The target was a restriction endonuclease from Chromohalobacter.

Target sequence: MTHIGTFITESETSVKEKLSQALETLLERDSHLLTASATERSLSFRLGMYLQQAFPDWDVDIEYNRWSGPCKRTRHMTTVSHTADTDARTAYPDIIIHHRGTHENLAAIEVQKSTNSFGKHQDIKKIQSYKRDSGFHHAIFVDIGVGDDAGRTQVELMP

Starting minibinder: SESFLARLSREARPYMRKMHKYNKQIEAAEASGDGGAEERKKEAQRKYREAKAEKLATVERLRQ

Computed backbone of the complex, before any changes:
Amino acid sequence: MTHIGTFITESETSVKEKLSQALETLLERDSHLLTASATERSLSFRLGMYLQQAFPDWDVDIEYNRWSGPCKRTRHMTTVSHTADTDARTAYPDIIIHHRGTHENLAAIEVQKSTNSFGKHQDIKKIQSYKRDSGFHHAIFVDIGVGDDAGRTQVELMP
Amino acid sequence: SESFLARLSREARPYMRKMHKYNKQIEAAEASGDGGAEERKKEAQRKYREAKAEKLATVERLRQ
């Protein structure tokens, strides 16, 4: 058997191309959500669906592993002595591309529906920490224009 | 040079800005309730559908 444990990654170029395909579908299918300034959660759901179509061999999850995800009862045990750790762990990416039950973490994606210098700077720092600390091969920031900015998209891959 | 996504975003944007504008006019007419509000709403909805059709035509042209 050759390459059963094959290193399974996608290049930065391949990931960017597939993400672009998902965003093109969003622009084509979801103009109403964009022009009506839908919530970031609504946009992340639509984009996640299109990403799953573009990454059929991966698992695409939204709001995965929020602090309460591993065990909801753990919150009771950590609120007394681990509040700071709990708060840090609630900062998971908006969308992840991975293989569930493995350490194969392809991409972490932050979605923002408006350009904000303070918000963008903080989101970039946040997504970079996921790459460094959680082993995602790609960390990506996506800015989606809504309302008067509908139709504008911006994708930044982090080093 | 320019990616397809960037070109799509740029060329679709004028029509999507019209859609946003007409959405605001629909909302204003719904909130107003005066004697001309229903007619203004219907006209804004018509213009919205026109702008959306133009956006979709632009997308189709760019994918060729």

Every structure and every effect on binding described here came from computation, not from measurement.

## Step 1: Positions 9, 13 and 63

In silico, Ser9→Gln + Arg13→Gln + Arg63→Ala sharply lowered affinity relative to the starting binder, which remained the reference, the best design so far. The binder's first helix had hydrogen-bonded through Ser9 to target Thr153 and the Gly151 backbone, and through Arg13 to the target Asp148 backbone. Arg13 had also formed a salt bridge with target Asp149, as had second-helix Arg63 with target Glu28. The variant could not be placed reliably. Losing charge pairs may have mattered, but no replacement could be blamed individually.

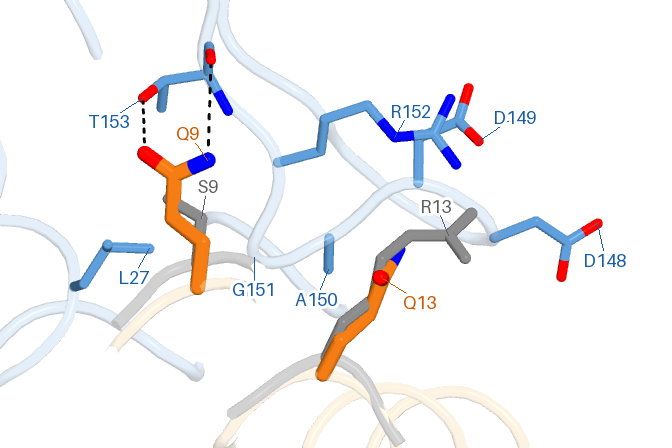
Ser9→Gln + Arg13→Gln near target Asp148, Asp149, Gly151 and Thr153, with old side chains gray, new ones orange and target residues blue. Here and below, any dashes link polar atoms that lie close in one sampled model; the text goes by what most predictions agree on, which may be fewer bonds.

## Step 2: Positions 16, 55 and 59

Computed against the reference, Met16→His + Lys55→Leu + Val59→His was negative for binding and was dropped. Met16 had rested against target Ser31, Leu34, Thr35, Ala150 and Gly151; histidine lost Leu34 and Thr35. On the second helix, Lys55 had hydrogen-bonded to target Ser31 and the backbones of Leu27 and Glu28, which a leucine side chain cannot do. His59 kept valine's contact with target Glu28 and added Leu27, apparently too little to compensate.

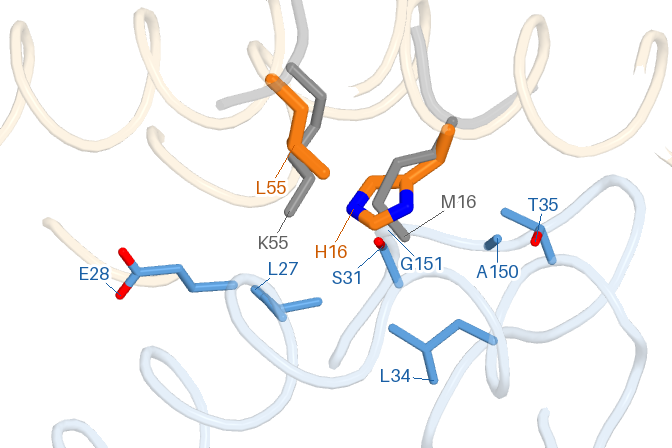
Met16→His + Lys55→Leu beside target Leu27, Glu28, Ser31, Leu34 and Thr35.

## Step 3: Position 56

According to the structural model, Leu56→Tyr left binding essentially unaffected, so leucine stayed. This second-helix residue only grazed target Glu28, and tyrosine merely brushed Glu28 and Arg29. Elsewhere, binder Arg13 gained packing against target Gly151. The larger side chain seemingly found little to hold at the edge of the interface.

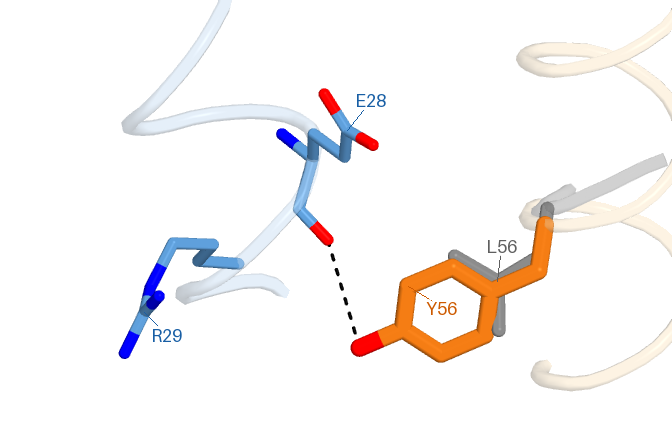
Leu56→Tyr next to target Glu28 and Arg29.

## Step 4: Positions 9, 16 and 55

Ser9→Phe + Met16→Glu + Lys55→Met was predicted to lower affinity greatly and was discarded. No dependable complex emerged, so only the old contacts offered clues. The replacements removed the hydrogen-bonding groups of binder Ser9 and Lys55, and put a charge where methionine had met nonpolar target Leu34 and Ala150. Burying an unpaired carboxylate is generally costly, though its share here was unknown.

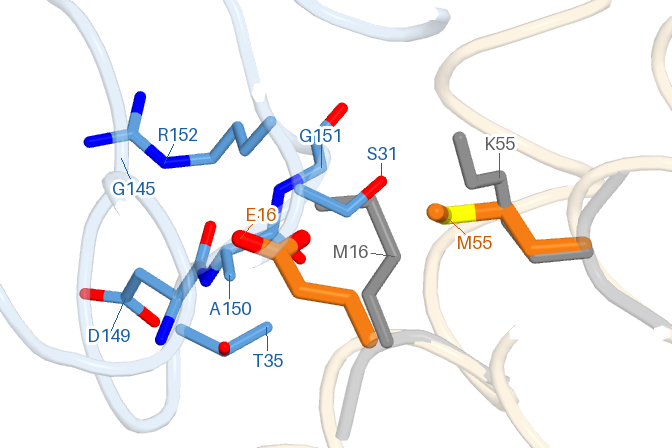
Met16→Glu + Lys55→Met laid onto the earlier design's pose, near target Ser31, Thr35, Ala150 and Gly151.

## Step 5: Position 55

The computed outcome of Lys55→Tyr was strongly positive for binding, and this variant became the reference. Tyrosine kept the hydrogen bond to the target Leu27 backbone, gave up those to Glu28 and Ser31, and packed against Leu27 and Ser31. A rigid ring tipped with a hydroxyl probably suited this stretch of target helix by covering surface while still satisfying the backbone.

Elsewhere, new hydrogen bonds joined the binder's Leu5 backbone to target Glu24 and binder His20 to target Asp148. The predicted gain came even though binder Arg13 and Arg17 lost their salt bridges to target Asp149 and Asp148.

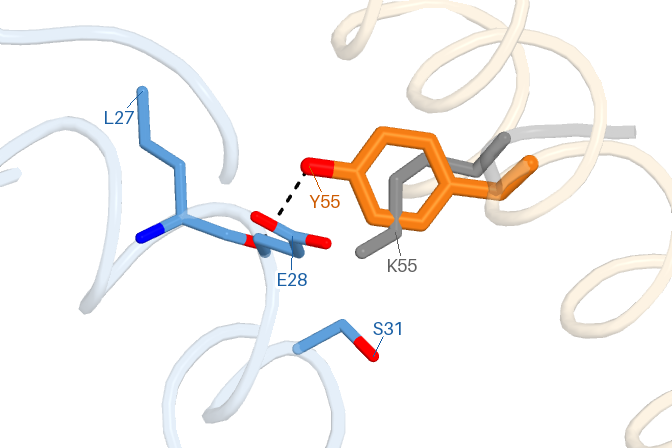
Lys55→Tyr alongside target Leu27, Glu28 and Ser31.

## Step 6: Position 16

In the structural model, Met16→Trp greatly decreased binding, and methionine was retained. Tryptophan touched the same target residues, Leu27, Ser31, Leu34, Thr35 and Ala150, and added Gly151. Earlier in the binder's helix, however, Leu5 lost its backbone hydrogen bond to target Glu24, Leu8 its packing there, and Ser9 its bond to target Thr153. The bulky indole may have shifted the helix, trading distant contacts for local ones.

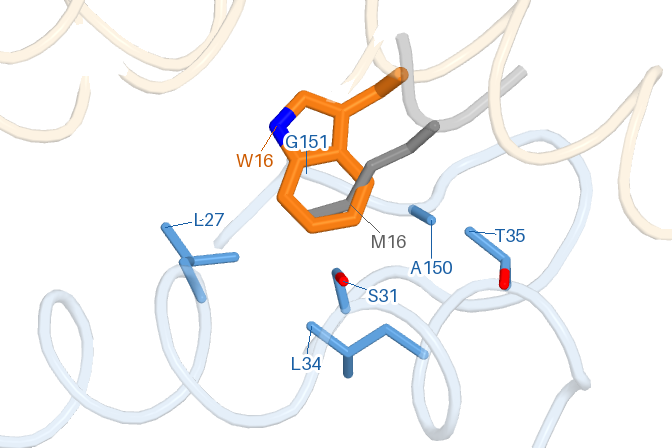
Met16→Trp among target Leu27, Ser31, Leu34, Thr35, Ala150 and Gly151.

## Step 7: Position 52

In silico, Lys52→Arg lowered affinity, leaving the reference unchanged. Lysine, on the second helix, had only skimmed target Ser31, whereas arginine hydrogen-bonded to it. Meanwhile binder Met16 lost its packing against target Leu34. That nonpolar contact may have been worth more than the new hydrogen bond, since polar partners must shed water before pairing.

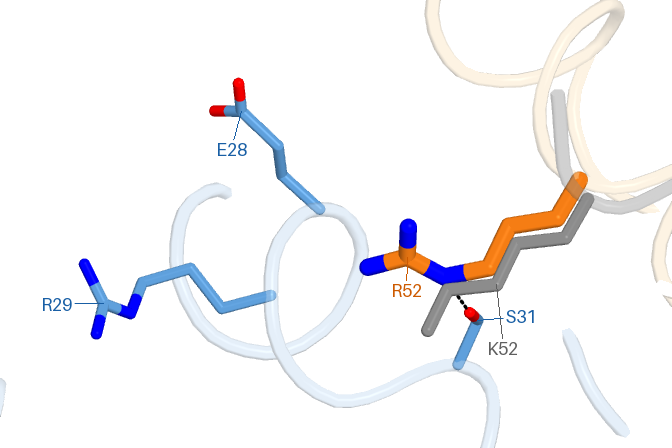
Lys52→Arg near target Glu28, Arg29 and Ser31.

## Step 8: Positions 4, 13 and 19

Computed against the reference, Phe4→Lys + Arg13→Tyr + Met19→Gln was strongly negative for binding and was rejected. Lys4 still lay against target Glu24 and added a salt bridge to Glu28. Where Arg13 had touched target Gly151 and Arg152, tyrosine bonded to the Leu27 backbone and covered Leu27, Ser31, Leu34, Ala150 and Gly151, much of the patch used by binder Met16.

Met16 lost target Leu27, suggesting competition for space. Gln19 gave up methionine's packing against target Ser31 and Thr35, and binder Leu5 and Ser9 lost target Ser20 and Thr153, respectively. The separate costs could not be resolved.

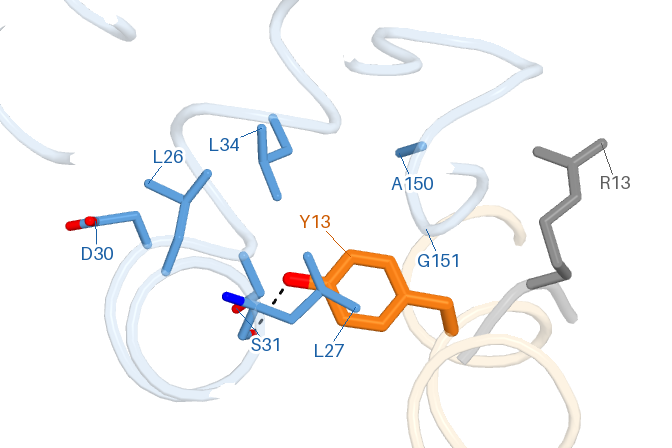
Arg13→Tyr with target Leu27, Ser31, Leu34, Ala150 and Gly151.

## Step 9: Position 23

According to the structural model, Asn23→Thr decreased binding, so asparagine stayed. From the first helix, Asn23 had hydrogen-bonded to both the backbone and the side chain of target Thr35. Threonine instead leaned on target Ala36, and binder Met16 lost target Leu27. In this setting, the shorter side chain apparently could not reproduce the amide's bonds.

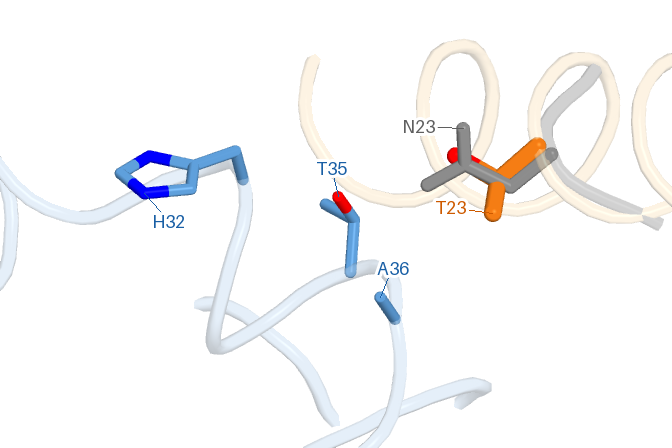
Asn23→Thr beside target His32, Thr35 and Ala36.

## Step 10: Position 23 again

Asn23→Ser was expected from computation to lower affinity sharply and was not kept. The model could not settle on a bound arrangement. Serine lacks both asparagine's reach and threonine's methyl group, so it may have lost the bonds to target Thr35 without offering any packing in return.

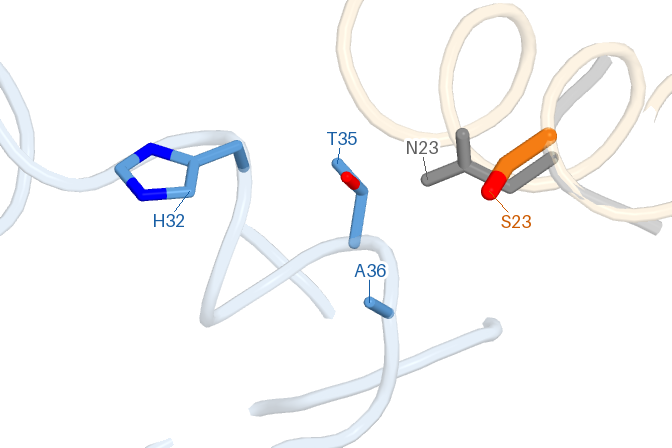
Asn23→Ser beside target His32, Thr35 and Ala36.

## Step 11: Position 55

The computed effect of Tyr55→Phe on binding was strongly negative, and tyrosine remained. Phenylalanine packed against target Leu27, Glu28 and Ser31 but could not hydrogen-bond to the Leu27 backbone. Binder Met16 also lost target Leu27, while binder Arg13 regained its salt bridge to target Asp149. Because only the hydroxyl was removed, this comparison suggested that the ring alone did not explain tyrosine's advantage.

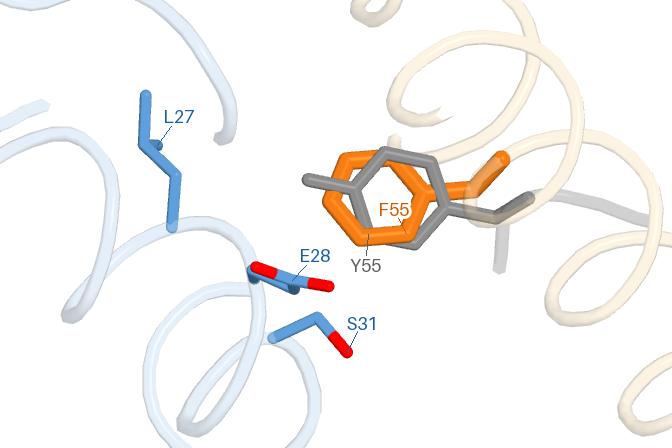
Tyr55→Phe alongside target Leu27, Glu28 and Ser31.

## Step 12: Positions 16, 20 and 23

In the structural model, Met16→Trp + His20→Thr + Asn23→Thr increased binding, and all three joined Tyr55 in the new reference. Trp16 again added target Gly151 to methionine's contacts. His20 had hydrogen-bonded to target Asp148 and the Thr35 backbone; Thr20 bonded to the Gly147 backbone instead, still packing against Thr35 and Gly147. Thr23 kept a bond to the target Thr35 side chain and nestled against His32, Thr35 and Ala36.

Binder Lys24 gained a salt bridge to target Asp148, and binder Tyr48 a hydrogen bond to target Ser31. In exchange, binder Leu8 left target Glu24 and Leu27, binder Leu5 lost its backbone bond, and binder Arg17 approached the like-charged target Arg152.

Trp16 and Thr23 had each been unfavorable alone. Positions 16, 20 and 23 lie on successive turns of one helical face, so the smaller threonines may have let the helix settle around the indole. His20→Thr was never tried alone, and the credit belonged to the combination.

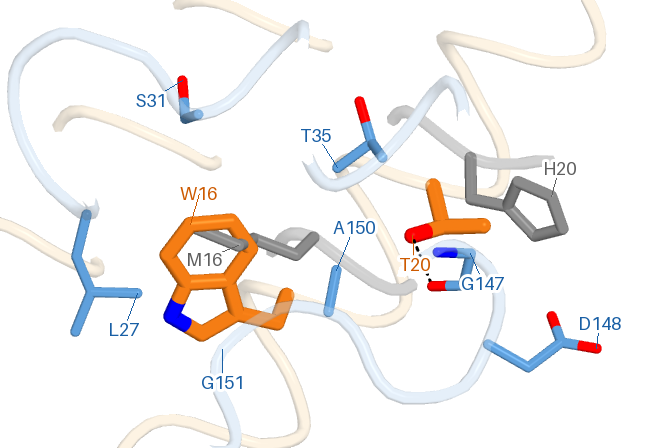
Met16→Trp + His20→Thr facing target Ser31, Thr35, Gly147, Asp148 and Gly151.

## Step 13: Positions 13, 48 and 63

In silico, Arg13→Glu + Tyr48→Phe + Arg63→Glu greatly lowered affinity and was set aside. Arg13 had lain against target Arg152, so reversing its charge might have looked helpful. However, Phe48 lacked the hydroxyl that had bonded to target Ser31 and the His32 backbone, and Glu63 put an acid where arginine had paired with target Glu24. With no trustworthy placement for the variant, these remained possible explanations only.

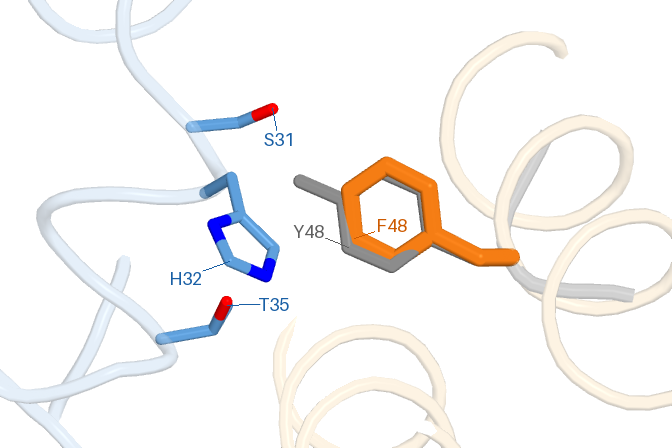
Tyr48→Phe laid onto the earlier design's pose, near target Ser31, His32 and Thr35.

## Step 14: Positions 27, 48 and 55

Computed against the reference, Glu27→Leu + Tyr48→Lys + Tyr55→Ser was negative for binding and was dropped. Binder position 27 hardly reached target Ala36 with either side chain. Lys48 hydrogen-bonded to target His32 but lost tyrosine's packing there and its bond to Ser31. Ser55 made no lasting contact where tyrosine had covered target Leu27, and binder Lys52 let go of target Ser31. Removing both rings plausibly loosened the second helix's hold.

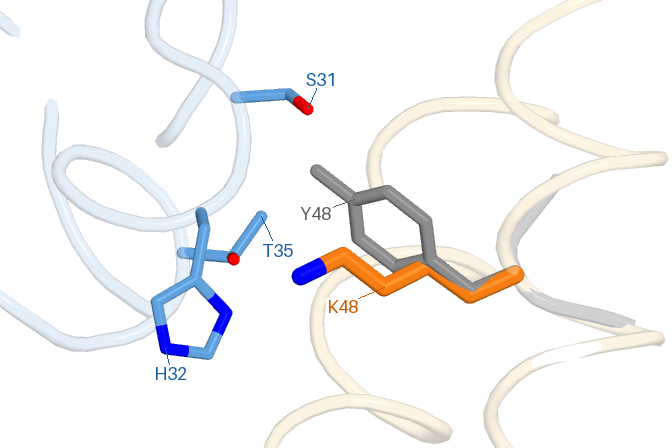
Tyr48→Lys near target Ser31, His32 and Thr35.

## Step 15: Positions 9, 24 and 63

According to the structural model, Ser9→Trp + Lys24→Asn + Arg63→Ser decreased binding severely, and the reference stood. Ser9 had by now been only faintly touching target Gly151 and Arg152, whereas Lys24 and Arg63 had formed salt bridges with target Asp148 and Glu24. The variant's position on the target was uncertain. Lost charge pairs, crowding by tryptophan, or both could have been responsible.

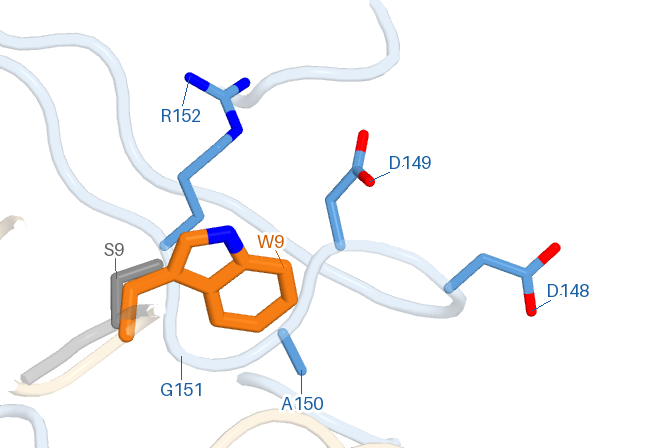
Ser9→Trp by the target segment from Asp148 to Arg152.

## Step 16: Position 52

Lys52→Gly was predicted to lower affinity, so lysine stayed. In this reference, Lys52 packed against target Ser31 and hydrogen-bonded to it and to the Glu28 backbone. Glycine held no stable contact, and binder Tyr48 lost its packing against target His32, although binder Ser9 regained a bond to the target Gly151 backbone. The missing side chain probably explained the loss, perhaps together with glycine's tendency to destabilize helices.

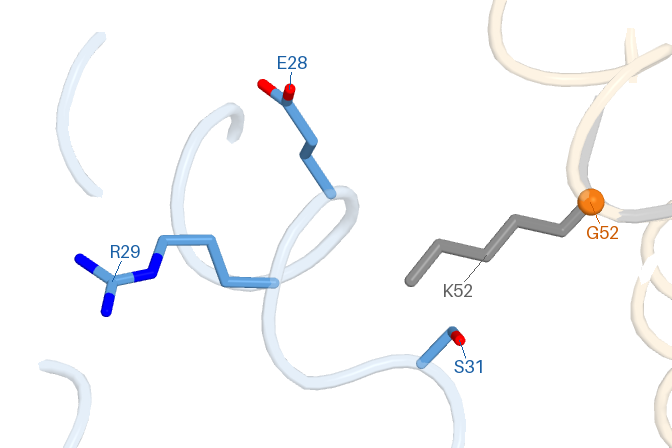
Lys52→Gly near target Glu28, Arg29 and Ser31.

## Step 17: Position 16

The computed outcome of Trp16→Met was negative for binding, and tryptophan was retained. Methionine reached the same target residues, and binder Leu5 and Leu8 recovered their earlier contacts. Yet binder Thr20 lost its packing against target Thr35, and Thr23 its hydrogen bond to that residue. Read with step 6, this suggested mutual dependence: tryptophan was preferred beside the threonines, and methionine beside His20 and Asn23.

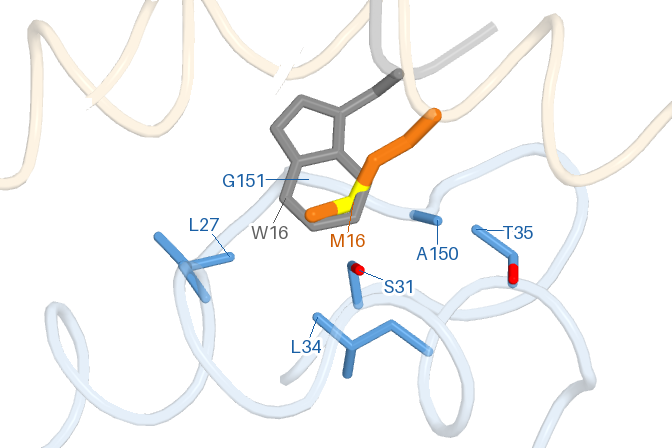
Trp16→Met among target Leu27, Ser31, Leu34, Thr35, Ala150 and Gly151.

## Step 18: Positions 5, 16 and 23

In the structural model, Leu5→Phe + Trp16→Phe + Thr23→Ser left binding about the same and was not adopted. Phe16 lost target Thr35, and Ser23 only brushed target Thr35 and Ala36. Phe5 kept target Ser20 and Leu23, left Glu24, and reached Lys16, Leu19 and Val155. Neighboring binder Phe4 moved from target Glu24 to Lys16, Glu17 and Ser20. Broader packing near the binder's N-terminus may have offset the losses farther along the helix.

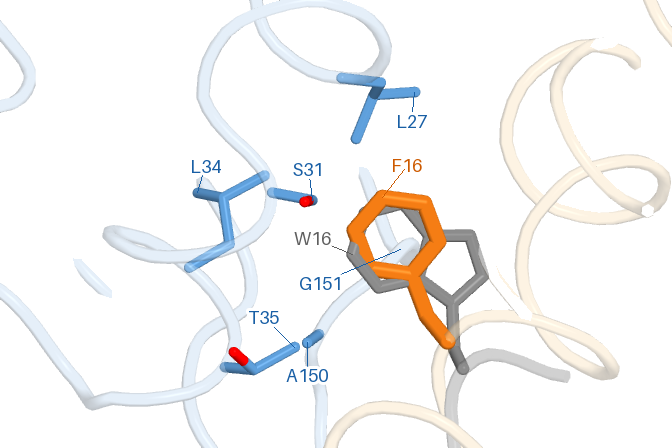
Trp16→Phe among target Leu27, Ser31, Leu34, Thr35, Ala150 and Gly151.

## Step 19: Position 13

In silico, Arg13→Gly sharply lowered affinity and was rejected. Arg13 had packed against target Arg152 despite their shared positive charge. With glycine, the binder adopted a different pose, in which position 13 only grazed target Met49. Any relief from repulsion was apparently outweighed by lost packing or a more flexible first helix.

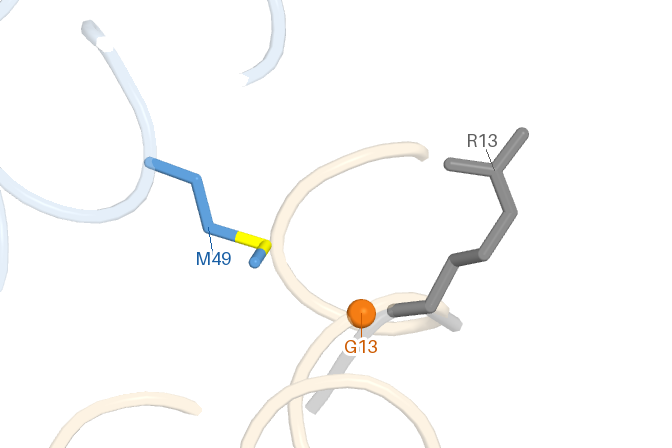
Arg13→Gly near target Met49, with the old binder laid onto the new pose.

## The design and its target

The best design overall came from step 12 and carried Met16→Trp + His20→Thr + Asn23→Thr + Lys55→Tyr. Its predicted binding was far better than that of the starting binder, and its interface was modelled with confidence.

Final sequence: SESFLARLSREARPYWRKMTKYTKQIEAAEASGDGGAEERKKEAQRKYREAKAEYLATVERLRQ

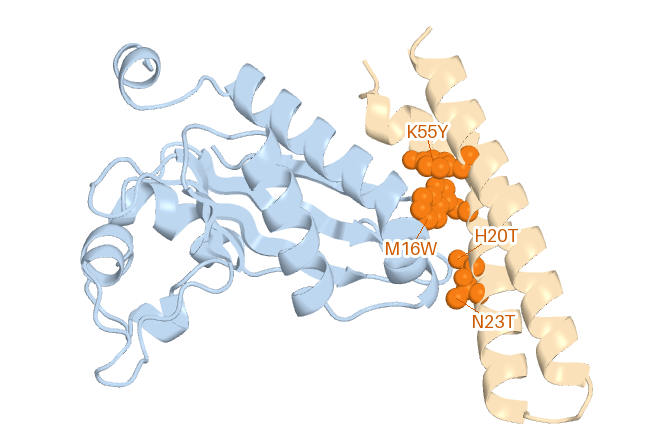
The whole final complex, with the target pale blue, the binder pale orange and side chains that differ from the start as orange spheres.

The predictions favored a binder that covered the target helix from Leu27 to Ala36 and the neighboring loop from Gly147 to Gly151. On the binder's first helix, this meant a large nonpolar residue at 16, best as tryptophan accompanied by threonines at 20 and 23, which both packed and hydrogen-bonded. Binder Phe4 and Leu5 extended the packing toward target Glu24.

On the second helix, the predictions favored tyrosine at 55 against target Leu27. Its hydroxyl mattered when tested, although its backbone bond was absent from the final model. Binder Tyr48 and Lys52 supplied hydrogen bonds and packing around target Ser31 and His32. Positive side chains at binder 24 and 63 paired with target Asp148 and Glu24, though neither was tested alone.

The predictions argued against glycine at binder 13 or 52, arginine at 52, phenylalanine at 55, and enlarging 16 or shortening 23 in isolation. Every variant that replaced Ser9, Arg13, Tyr48 or Arg63 also fared worse, mostly alongside other replacements. Added contacts did not guarantee a predicted gain; the fit of the whole helical face appeared to matter more.